Round-by-round notes on a nanobody against Protein S100

The target was Protein S100 from Acipenser, and the binder was a nanobody; residues in both are numbered sequentially along the chains shown.
Target sequence: MSQLEGAMATIVSVFYKYAGKEGNQQTLSNVELKDLIKNELSKYLGNPKDQGSVDAIMKKLDDNKDGQVDFNEYLVLIGAITMLSNAMKDQKKK
Starting binder sequence: QVQLAESGGGLVQAGGSLRLSCAASGRTSDLDAMGWFRQAPGKERDFVAGIYILGGNTYYADSVKGRFTITRDNYKNTLYLQMDSLKPEDTAVYYCKGVGLRLREAYVDTVWGQGTLVTVSS

This is the structural model for those sequences.
């Protein structure tokens, strides 16, 4: 298994680790997204104790406005954060 | 749609301090991260310090950790770089960078300021 294949498997497994705690196993609710951000993405998105922060993220991600984030929307978030980190030269020690 | 204007550069003796400012104007709500980069003569533009706007998390190049502090005033939309214990090797043009995520277009929108010169004399 390549590093990239391992990273892709991790991205998938993290989504399903948080999805479905509140019933729908195929999407992230607001609460589940908060948990994912707090535990996995806090460096980039902060601690979602601030409702304004979570609402802003949900607004950018929840394309159908049903309060749920599906796997495709989650992938857009992961890609966006990766692009942001790369543009800001985060993760490099130069 | 976003413009950045740096100020605060100048000449300072080694061991001294300066504070740089970067005023953001226009559609500043479109920014998701800001940072400082610097370019010494004959060198590439190097990362100095960054901040993620939503969470306020800051991070630094190893060469400036403990000496420089990045902050942002959300109300004024102004980014600051407090530079303490300055060394001659800190001499460079300092650039402010802003980055906005365009999720629907699947790309990153980047804006740069025009730079402010910092000269540290020995």
């Amino acid at each position: 298994m390549s590093q990239l294949e391992g990273a892709m498997a991790t991205i998938v497994s993290v989504f399903y680790k948080y999805a479905g705690k509140e019933g729908n196993q195929q999407t992230l609710s607001n609460v589940e997204l908060k948990d994912l951000i707090k535990n996995e993405l806090s460096k980039y998105l902060g601690n979602p104790k601030d409702q304004g922060s979570v609402d802003a993220i949900m607004k950018k991600l929840d394309d159908n406005k049903d309060g749920q984030v599906d796997f495709n929307e989650y992938l857009v978030l992961i890609g966006a954060i990766t692009m942001l980190s790369n543009a800001m030269k985060d993760q490099k020690k130069k | 749609q976003v413009q950045l204007a740096e100020s605060g550069g100048g000449l300072v003796q080694a061991g001294g301090s300066l504070r740089l400012s970067c005023a953001a104007s226009g559609r500043t709500s479109d920014l998701d991260a800001m940072g400082w980069f610097r370019q010494a003569p004959g060198k590439e533009r190097d990362f100095v310090a960054g901040i993620y706007i939503l969470g306020g998390n800051t991070y630094y190049a190893d060469s400036v950790k403990g000496r420089f502090t990045i902050t942002r005033d959300n109300y004024k939309n102004t980014l600051y770089l407090q530079m303490d214990s300055l060394k001659p090797e800190d001499t460079a043009v300092y650039y402010c960078k802003g980055v906005g995520l365009r999720l629907r277009e699947a790309y990153v929108d980047t804006v740069w300021g025009q730079g402010t010169l910092v000269t540290v004399s020995s």
All structures and binding effects described here were computed, not measured, and would need experiments to confirm them.

The first round put isoleucine in place of Gly50 and tyrosine in place of Leu101. In the starting design, the first reference, Gly50 made only slight contact with the target's Met88, while Leu101 packed against the target's Ala80 and Leu84. The pair was predicted to destabilize the complex severely, and the reference stayed as it was. The model could not place the changed binder reliably, so there were no new contacts to read. Both swaps added bulk, which may not have fitted, but the two effects cannot be separated.

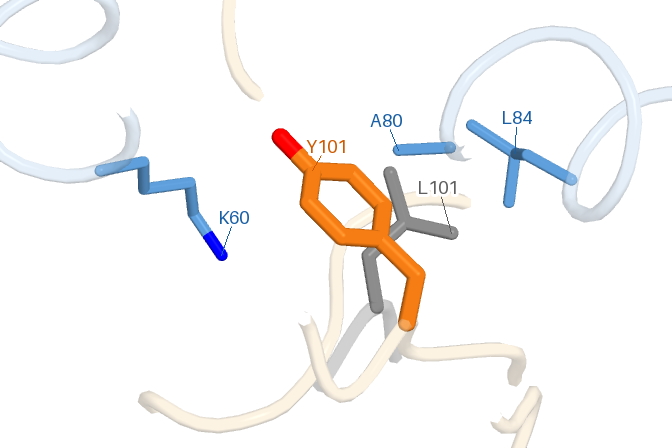
Close-up of tyrosine in place of Leu101, with the old side chain in gray, the new one in orange, and the target's Lys60, Ala80 and Leu84 in blue. These views use one predicted model apiece and draw its polar contacts as dashes; the text follows the consensus of the predictions, so the two can differ.

The next round returned to the starting design and tried isoleucine in place of Leu101 together with threonine in place of Arg104. Leu101 had the same Ala80 and Leu84 contacts as before, and Arg104 had no steady contact with the target. The modelled interaction was essentially unchanged, and the swaps were not kept. Ile101 still packed on Ala80 and Leu84, and Thr104 touched nothing steadily. That is plausible for one aliphatic side chain replacing another of equal size.

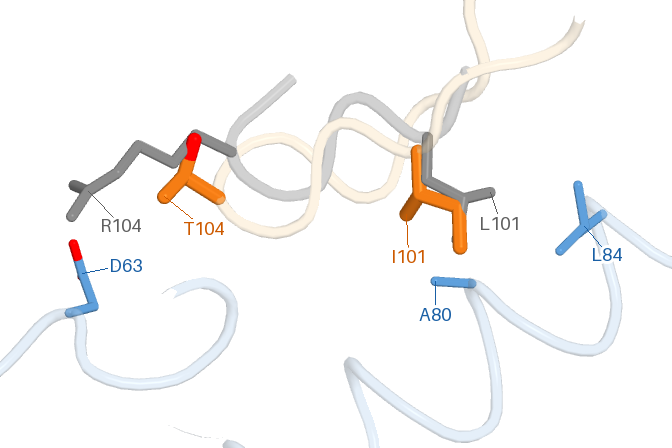
Close-up of isoleucine in place of Leu101 and threonine in place of Arg104, with the target's Asp63, Ala80 and Leu84.

Then phenylalanine went in place of Tyr52 and serine in place of Gly55. Tyr52 had packed on the target's Tyr44, Leu84 and Asp90 and hydrogen-bonded to Asp90; Gly55 had only brushed Tyr44, Leu45 and Gly46. This version ranked better and became the new reference. Phe52 lost the hydrogen bond but kept the packing and added Met88. The side chain of Ser55 hydrogen-bonded to the backbone of the target's Lys43. Binder Tyr59 also came to pack on Met88, while binder Leu54 let go of Ile57. A likely reason is that serine offered a polar group that glycine lacks, though the share due to Phe52 is unknown.

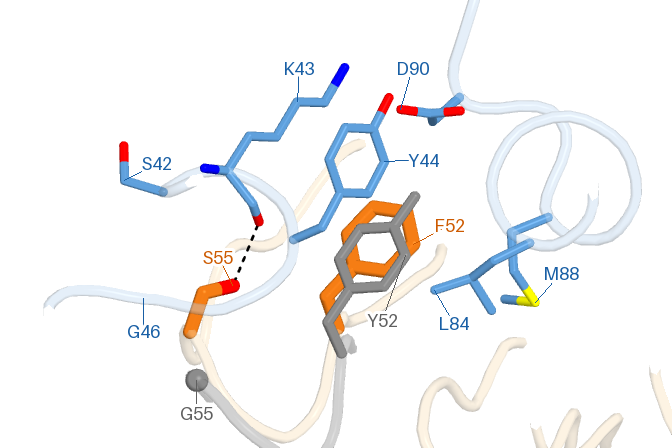
Close-up of phenylalanine in place of Tyr52 and serine in place of Gly55, with the target's Ser42, Lys43, Tyr44, Gly46, Leu84, Met88 and Asp90.

On that reference, tyrosine was put in place of Ala33 and methionine in place of Tyr107. Ala33 packed on the target's Leu84 and Met88; Tyr107 made a marginal contact with Met83. By the score the result was far inferior, so both swaps were dropped. No dependable arrangement of the complex emerged. Tyrosine is much larger than alanine and may have been too big for the space beside Leu84 and Met88, although the Tyr107 swap was never tested alone.

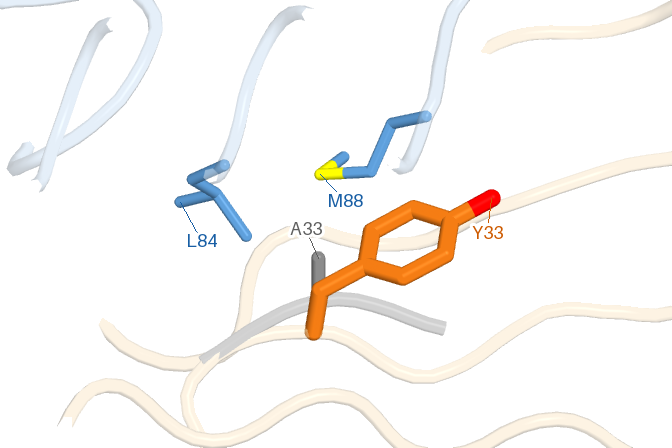
Close-up of tyrosine in place of Ala33, with the target's Leu84 and Met88.

The following round placed lysine in place of Phe52 and glutamate in place of Ser55. Phe52 was packing on the target's Tyr44, Leu84, Met88 and Asp90, and Ser55 held its hydrogen bond to the Lys43 backbone. The modelled interaction became far weaker, and the reference was left alone. The predicted pose was too uncertain to interpret. Lysine probably gave up the greasy, aromatic surface that had faced Leu84 and Met88.

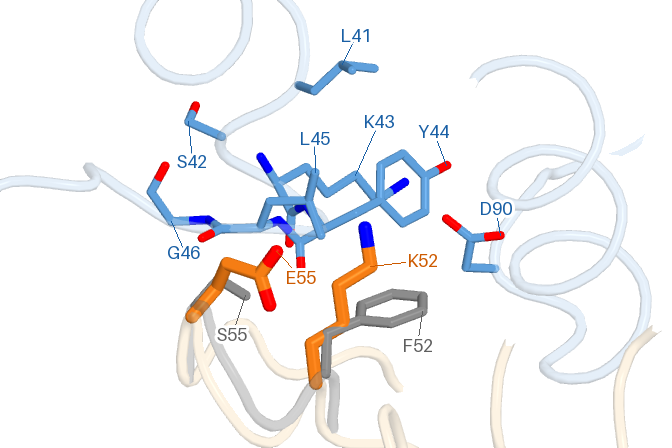
Close-up of lysine in place of Phe52 and glutamate in place of Ser55, laid onto the earlier design's pose, with the target's Leu41, Ser42, Lys43, Tyr44, Leu45, Gly46 and Asp90.

Position 52 was then changed back, with tyrosine in place of Phe52, alongside asparagine in place of Ser55. The old contacts were those just described. This pair ranked worse, and neither swap was carried forward. Tyr52 held Tyr44 and Leu84 but no longer packed on Met88 or Asp90. Asn55 moved its hydrogen bond to the backbone of the target's Leu45 and packed there, while binder Leu54 traded Leu45 for Ile57. The lost packing at position 52 may explain part of the drop, and the larger side chain at 55 may explain some too.

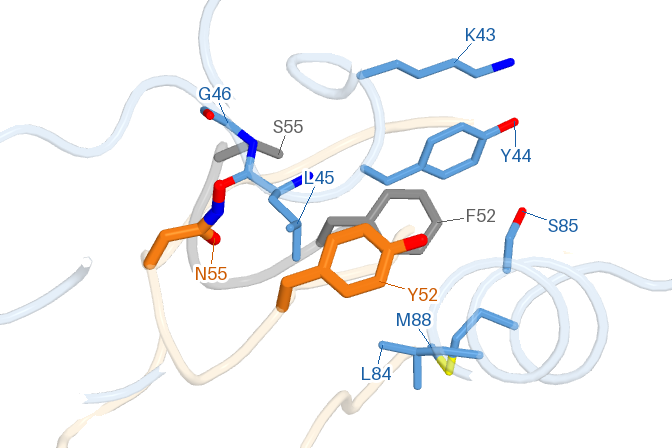
Close-up of tyrosine in place of Phe52 and asparagine in place of Ser55, with the target's Lys43, Tyr44, Leu45, Gly46, Leu84, Ser85 and Met88.

Two neighbors in the third loop came next: tyrosine in place of Val99 and tryptophan in place of Leu101. Val99 packed on the target's Leu84, Ala87 and Met88, and Leu101 on Ala80 and Leu84. The double swap was predicted to destabilize the complex strongly, and the reference held. The model gave no binding pose worth trusting. Two large aromatic rings were probably too bulky for space filled by smaller aliphatic side chains.

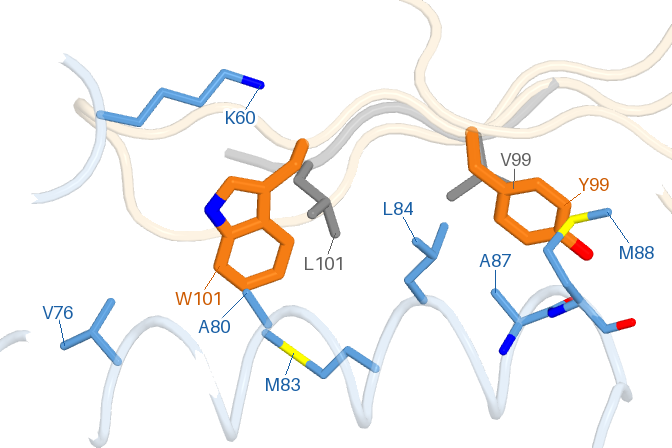
Close-up of tyrosine in place of Val99 and tryptophan in place of Leu101, laid onto the earlier design's pose, with the target's Lys60, Val76, Ala80, Met83, Leu84, Ala87 and Met88.

Another round set serine in place of Leu54 and leucine in place of Tyr59. Leu54 packed on the target's Leu45; Tyr59 packed on Met88 and Asp90 and hydrogen-bonded through its side chain to the Met88 backbone. The outcome was far worse, and the swaps were discarded, again without a reliable pose. Leucine cannot make a side-chain hydrogen bond, and serine offers less greasy surface than leucine, so either loss could have contributed.

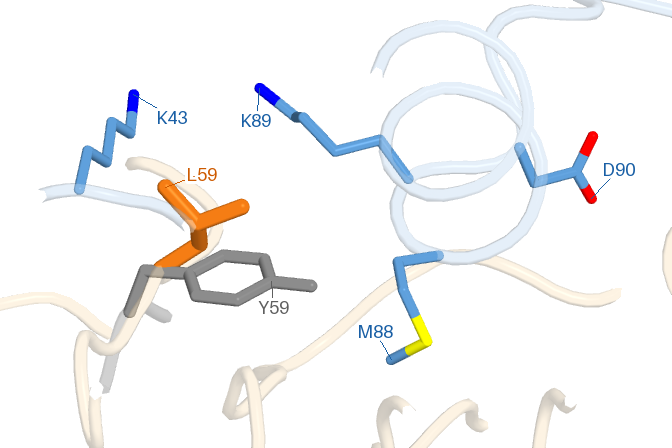
Close-up of leucine in place of Tyr59, with the target's Lys43, Met88, Lys89 and Asp90.

After that, phenylalanine was tried in place of Asn57 and tyrosine in place of Asp109. Asn57 packed on the target's Lys43, and Asp109 had no steady target contact. The combination was predicted to stabilize the complex, and it became the reference. Phe57 still packed on Lys43, now joined there by Phe52 and Ser55, while binder Asp32 lost a salt bridge with the target's Lys60. The larger ring at 57 may have covered more of the lysine's carbon chain; the contacts do not show what Tyr109 added.

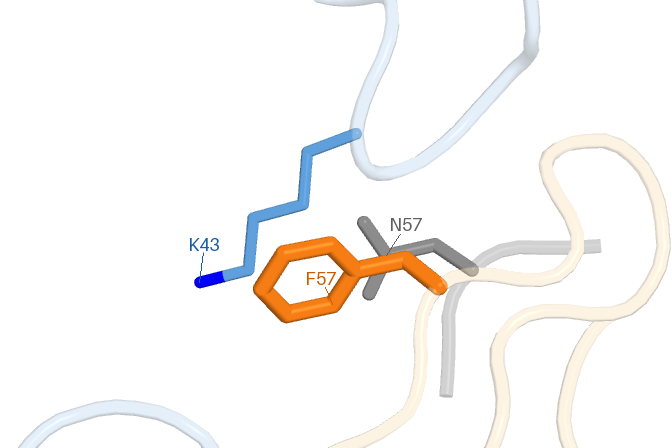
Close-up of phenylalanine in place of Asn57, with the target's Lys43.

With those swaps in place, aspartate was put in place of Met34 and asparagine in place of Tyr59. Met34 only grazed the target's Met88, while Tyr59 kept its packing on Met88 and Asp90 and its hydrogen bond to the Met88 backbone. This pair was far inferior by the score, and the reference did not change. No confident complex was modelled. Asparagine is smaller than tyrosine and has no ring, and a charge at 34 would sit near greasy Met88; either could have hurt.

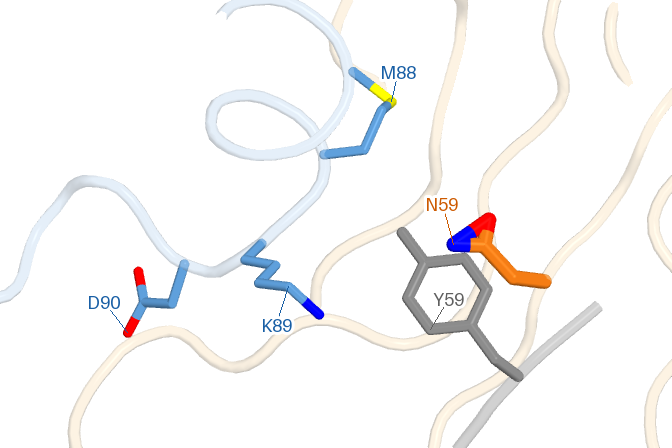
Close-up of asparagine in place of Tyr59, with the target's Met88, Lys89 and Asp90.

The first loop was changed next, with serine in place of Asp32 and aspartate in place of Gly35. Asp32 lightly touched the target's Leu84, and Gly35 lightly touched Met88. The predicted interaction weakened greatly, and both swaps were rejected. The binder's placement could not be trusted. Aspartate brought both size and charge to a spot held by glycine, which is a plausible cause, but the swap at 32 was not isolated.

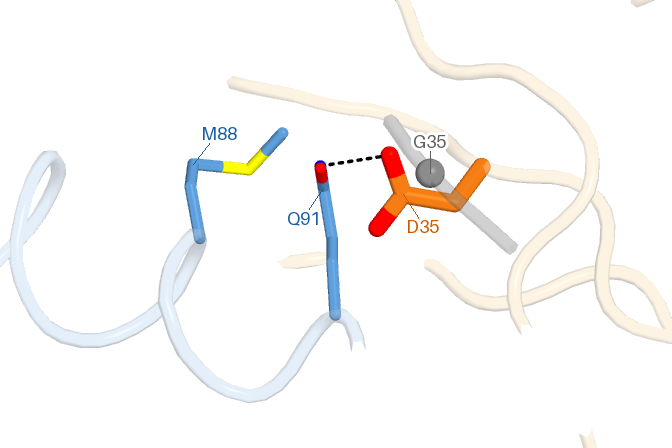
Close-up of aspartate in place of Gly35, with the target's Met88 and Gln91.

A further round tested tryptophan in place of Phe52 and aspartate in place of Arg104. Phe52 now packed on the target's Lys43, Tyr44, Leu84, Met88 and Asp90. Arg104, in this reference, formed a salt bridge with the target's Asp63, although the like-charged Lys65 was close. The variant ranked far worse and was set aside. The whole pose shifted: Trp52 hydrogen-bonded to the Tyr44 backbone and packed on Leu45, Ile81 and Leu84, while Asp104 had no steady partner. The Asp32 salt bridge with Lys60 returned, but Ser55 lost its hydrogen bond to Lys43. Placing a negative charge opposite Asp63 probably did not help.

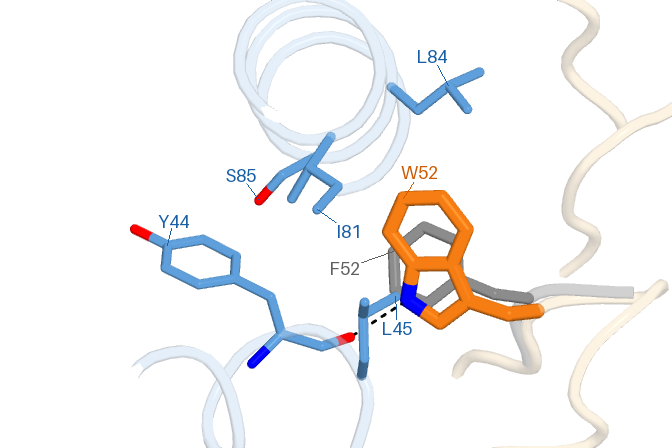
Close-up of tryptophan in place of Phe52, with the old binder laid onto the new pose and the target's Tyr44, Leu45, Ile81, Leu84 and Ser85.

Leucine in place of Asp32 was then paired with alanine in place of Leu54. Asp32 still touched Leu84 only lightly, and Leu54 packed on the target's Leu45. The result was worse, so the reference remained. Leu32 did pack on Leu84, and Ala54 stayed against Leu45, but binder Phe37 and Phe47 both lost Lys89, and Phe52 lost Asp90. Alanine's smaller greasy surface may have cost some packing.

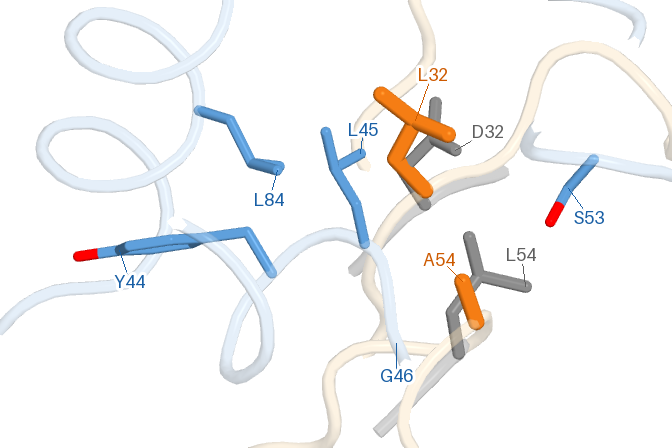
Close-up of leucine in place of Asp32 and alanine in place of Leu54, with the target's Tyr44, Leu45, Gly46, Ser53 and Leu84.

The third loop came up again, with methionine in place of Leu101 and phenylalanine in place of Leu103. Leu101 packed on the target's Ala80 and Leu84, and Leu103 on Lys60, Leu61 and Leu77. The modelled interaction grew stronger, and this version became the reference. Met101 kept its contacts and added Ile81; Phe103 kept its own and added Ala80. Larger nonpolar side chains probably covered more of this greasy surface, though the two contributions are not separated.

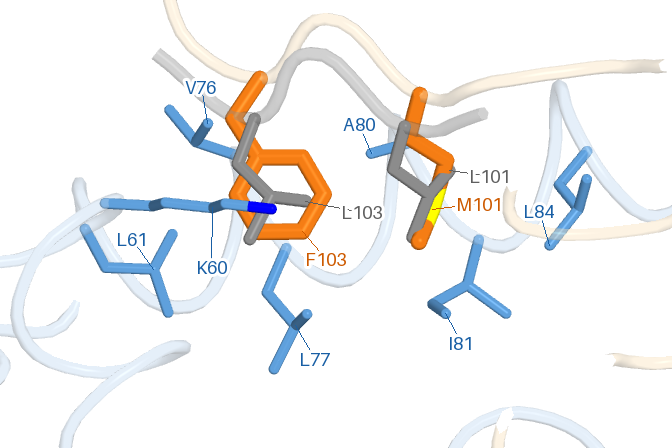
Close-up of methionine in place of Leu101 and phenylalanine in place of Leu103, with the target's Lys60, Leu61, Val76, Leu77, Ala80, Ile81 and Leu84.

From there, glycine was tried in place of Asp32 and valine in place of Phe57. Asp32 was packing on Leu84, and Phe57 on Lys43. The pair was predicted to be far more weakly bound, and it was not adopted. The pose moved, leaving Gly32 with a slight touch on Leu84 and Val57 against Leu45. Phe37 and Phe47 lost Lys89, and Phe52 lost Lys43. Valine lacks the broad ring of phenylalanine, which may have loosened the hold on Lys43.

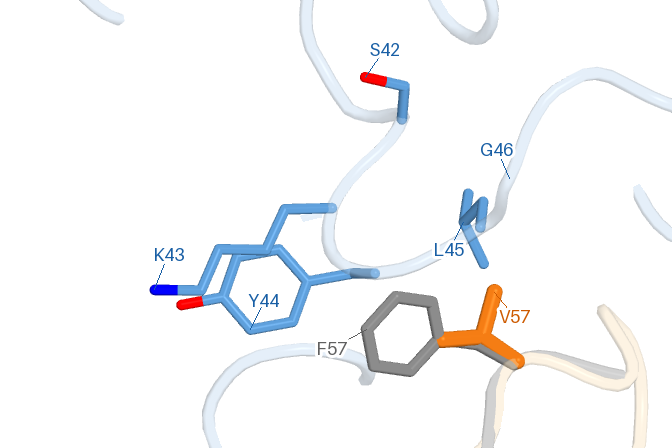
Close-up of valine in place of Phe57, with the old binder laid onto the new pose and the target's Ser42, Lys43, Tyr44, Leu45 and Gly46.

The next pair restored leucine in place of Met101 and put tyrosine in place of Arg104. Met101 packed on Ala80, Ile81 and Leu84, and Arg104 held its salt bridge with Asp63. This ranked worse, and the reference was kept. Leu101 lost Ile81, and Tyr104 packed on Asp63 without a salt bridge. Losing the opposite charge at 104 is one likely cause, and the shorter reach at 101 is another.

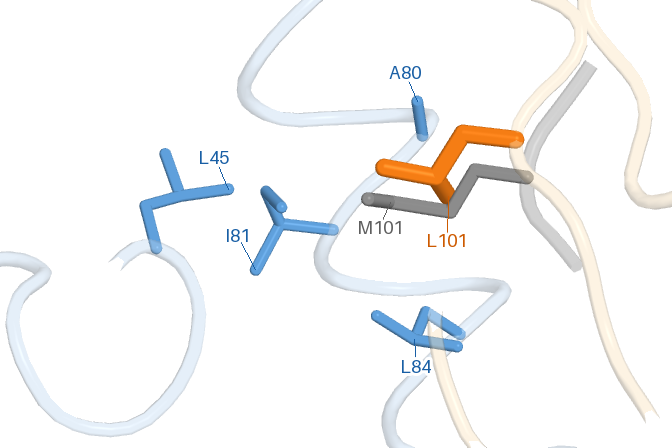
Close-up of leucine in place of Met101, with the target's Leu45, Ala80, Ile81 and Leu84.

Glycine in place of Ala106 and arginine in place of Tyr107 followed. Both old residues made only slight contact with the target's Met83. The score barely distinguished this version from the reference, which was retained. Gly106 and Arg107 touched Met83 just as lightly, so little at the interface had changed.

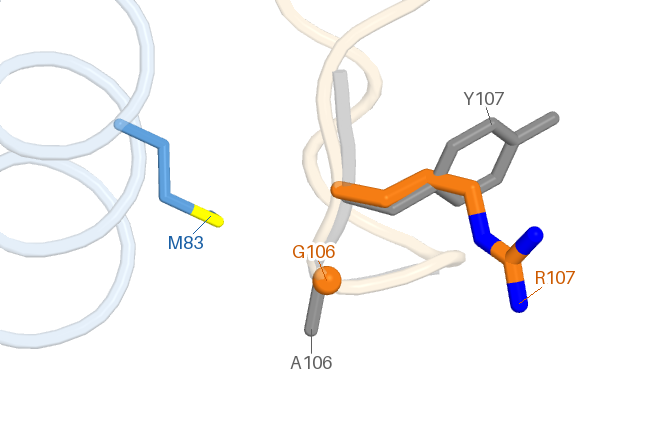
Close-up of glycine in place of Ala106 and arginine in place of Tyr107, with the target's Met83.

Another round put leucine in place of Phe52 and lysine in place of Tyr59. Phe52 packed on Lys43, Tyr44, Leu84, Met88 and Asp90; Tyr59 packed on Met88 and Asp90 and hydrogen-bonded to the Met88 backbone. The swaps were predicted to destabilize the complex by a wide margin, and neither was kept. In a shifted pose, Leu52 packed only on Leu45 and Leu84, and Lys59 barely met the target's Lys43. Asp32 regained its salt bridge with Lys60, but Phe37 and Phe47 lost Lys89. The loss of both aromatic rings probably mattered, as did placing lysine near another positive charge.

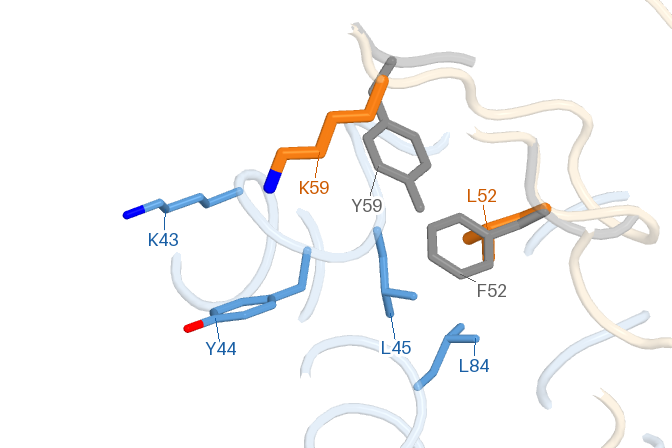
Close-up of leucine in place of Phe52 and lysine in place of Tyr59, with the old binder laid onto the new pose and the target's Lys43, Tyr44, Leu45 and Leu84.

The best design overall was therefore the reference set by methionine at 101 and phenylalanine at 103, which also carried Phe52, Ser55, Phe57 and Tyr109. It was predicted to bind far better than the starting design, with a confidently modelled interface.
Final binder sequence: QVQLAESGGGLVQAGGSLRLSCAASGRTSDLDAMGWFRQAPGKERDFVAGIFILSGFTYYADSVKGRFTITRDNYKNTLYLQMDSLKPEDTAVYYCKGVGMRFREAYVYTVWGQGTLVTVSS

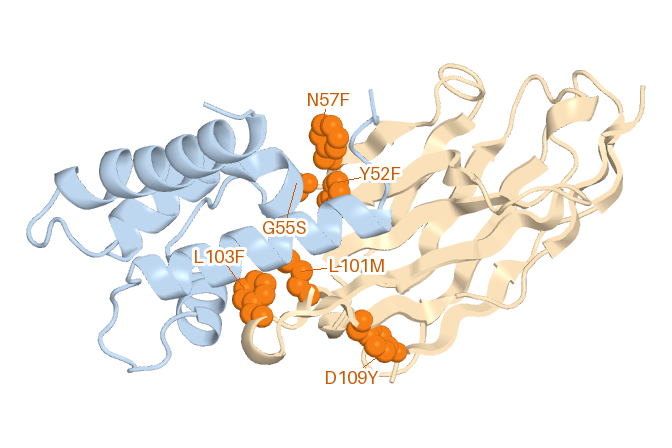
The whole final complex, with the target in pale blue, the binder in pale orange, and the side chains that differ from the start as orange spheres.

Taken together, the predictions favor a binder that covers the target's greasy strip around Ala80, Ile81, Leu84 and Met88 and also grips its rim. Because every round changed two residues, each lesson about a single position stays tentative. At 52, phenylalanine was favored; tyrosine, tryptophan, leucine and lysine all appeared in weaker pairs. Tyr59 looks worth keeping for its ring and its hydrogen bond to the Met88 backbone, since leucine, asparagine and lysine there all came with large losses. Phenylalanine at 57 suits Lys43, and a small serine at 55 can hydrogen-bond to that residue's backbone.

In the third loop, position 101 favors a flexible or compact aliphatic side chain, with methionine in the best design and large aromatics best avoided. Phenylalanine at 103 suits the patch formed by Lys60, Leu61, Leu77 and Ala80, and Val99 is a sensible fit beside Leu84, Ala87 and Met88. Arginine at 104 is favored once it can reach Asp63; an acidic residue there is a poor choice. Leu54 is best left greasy. Small residues at 33, 35 and 50 are the cautious choice, as is avoiding a charge at 34. Restoring the salt bridge between Asp32 and Lys60 did not rescue poorer packing elsewhere, whereas the edge near Met83 tolerated glycine at 106 with arginine at 107.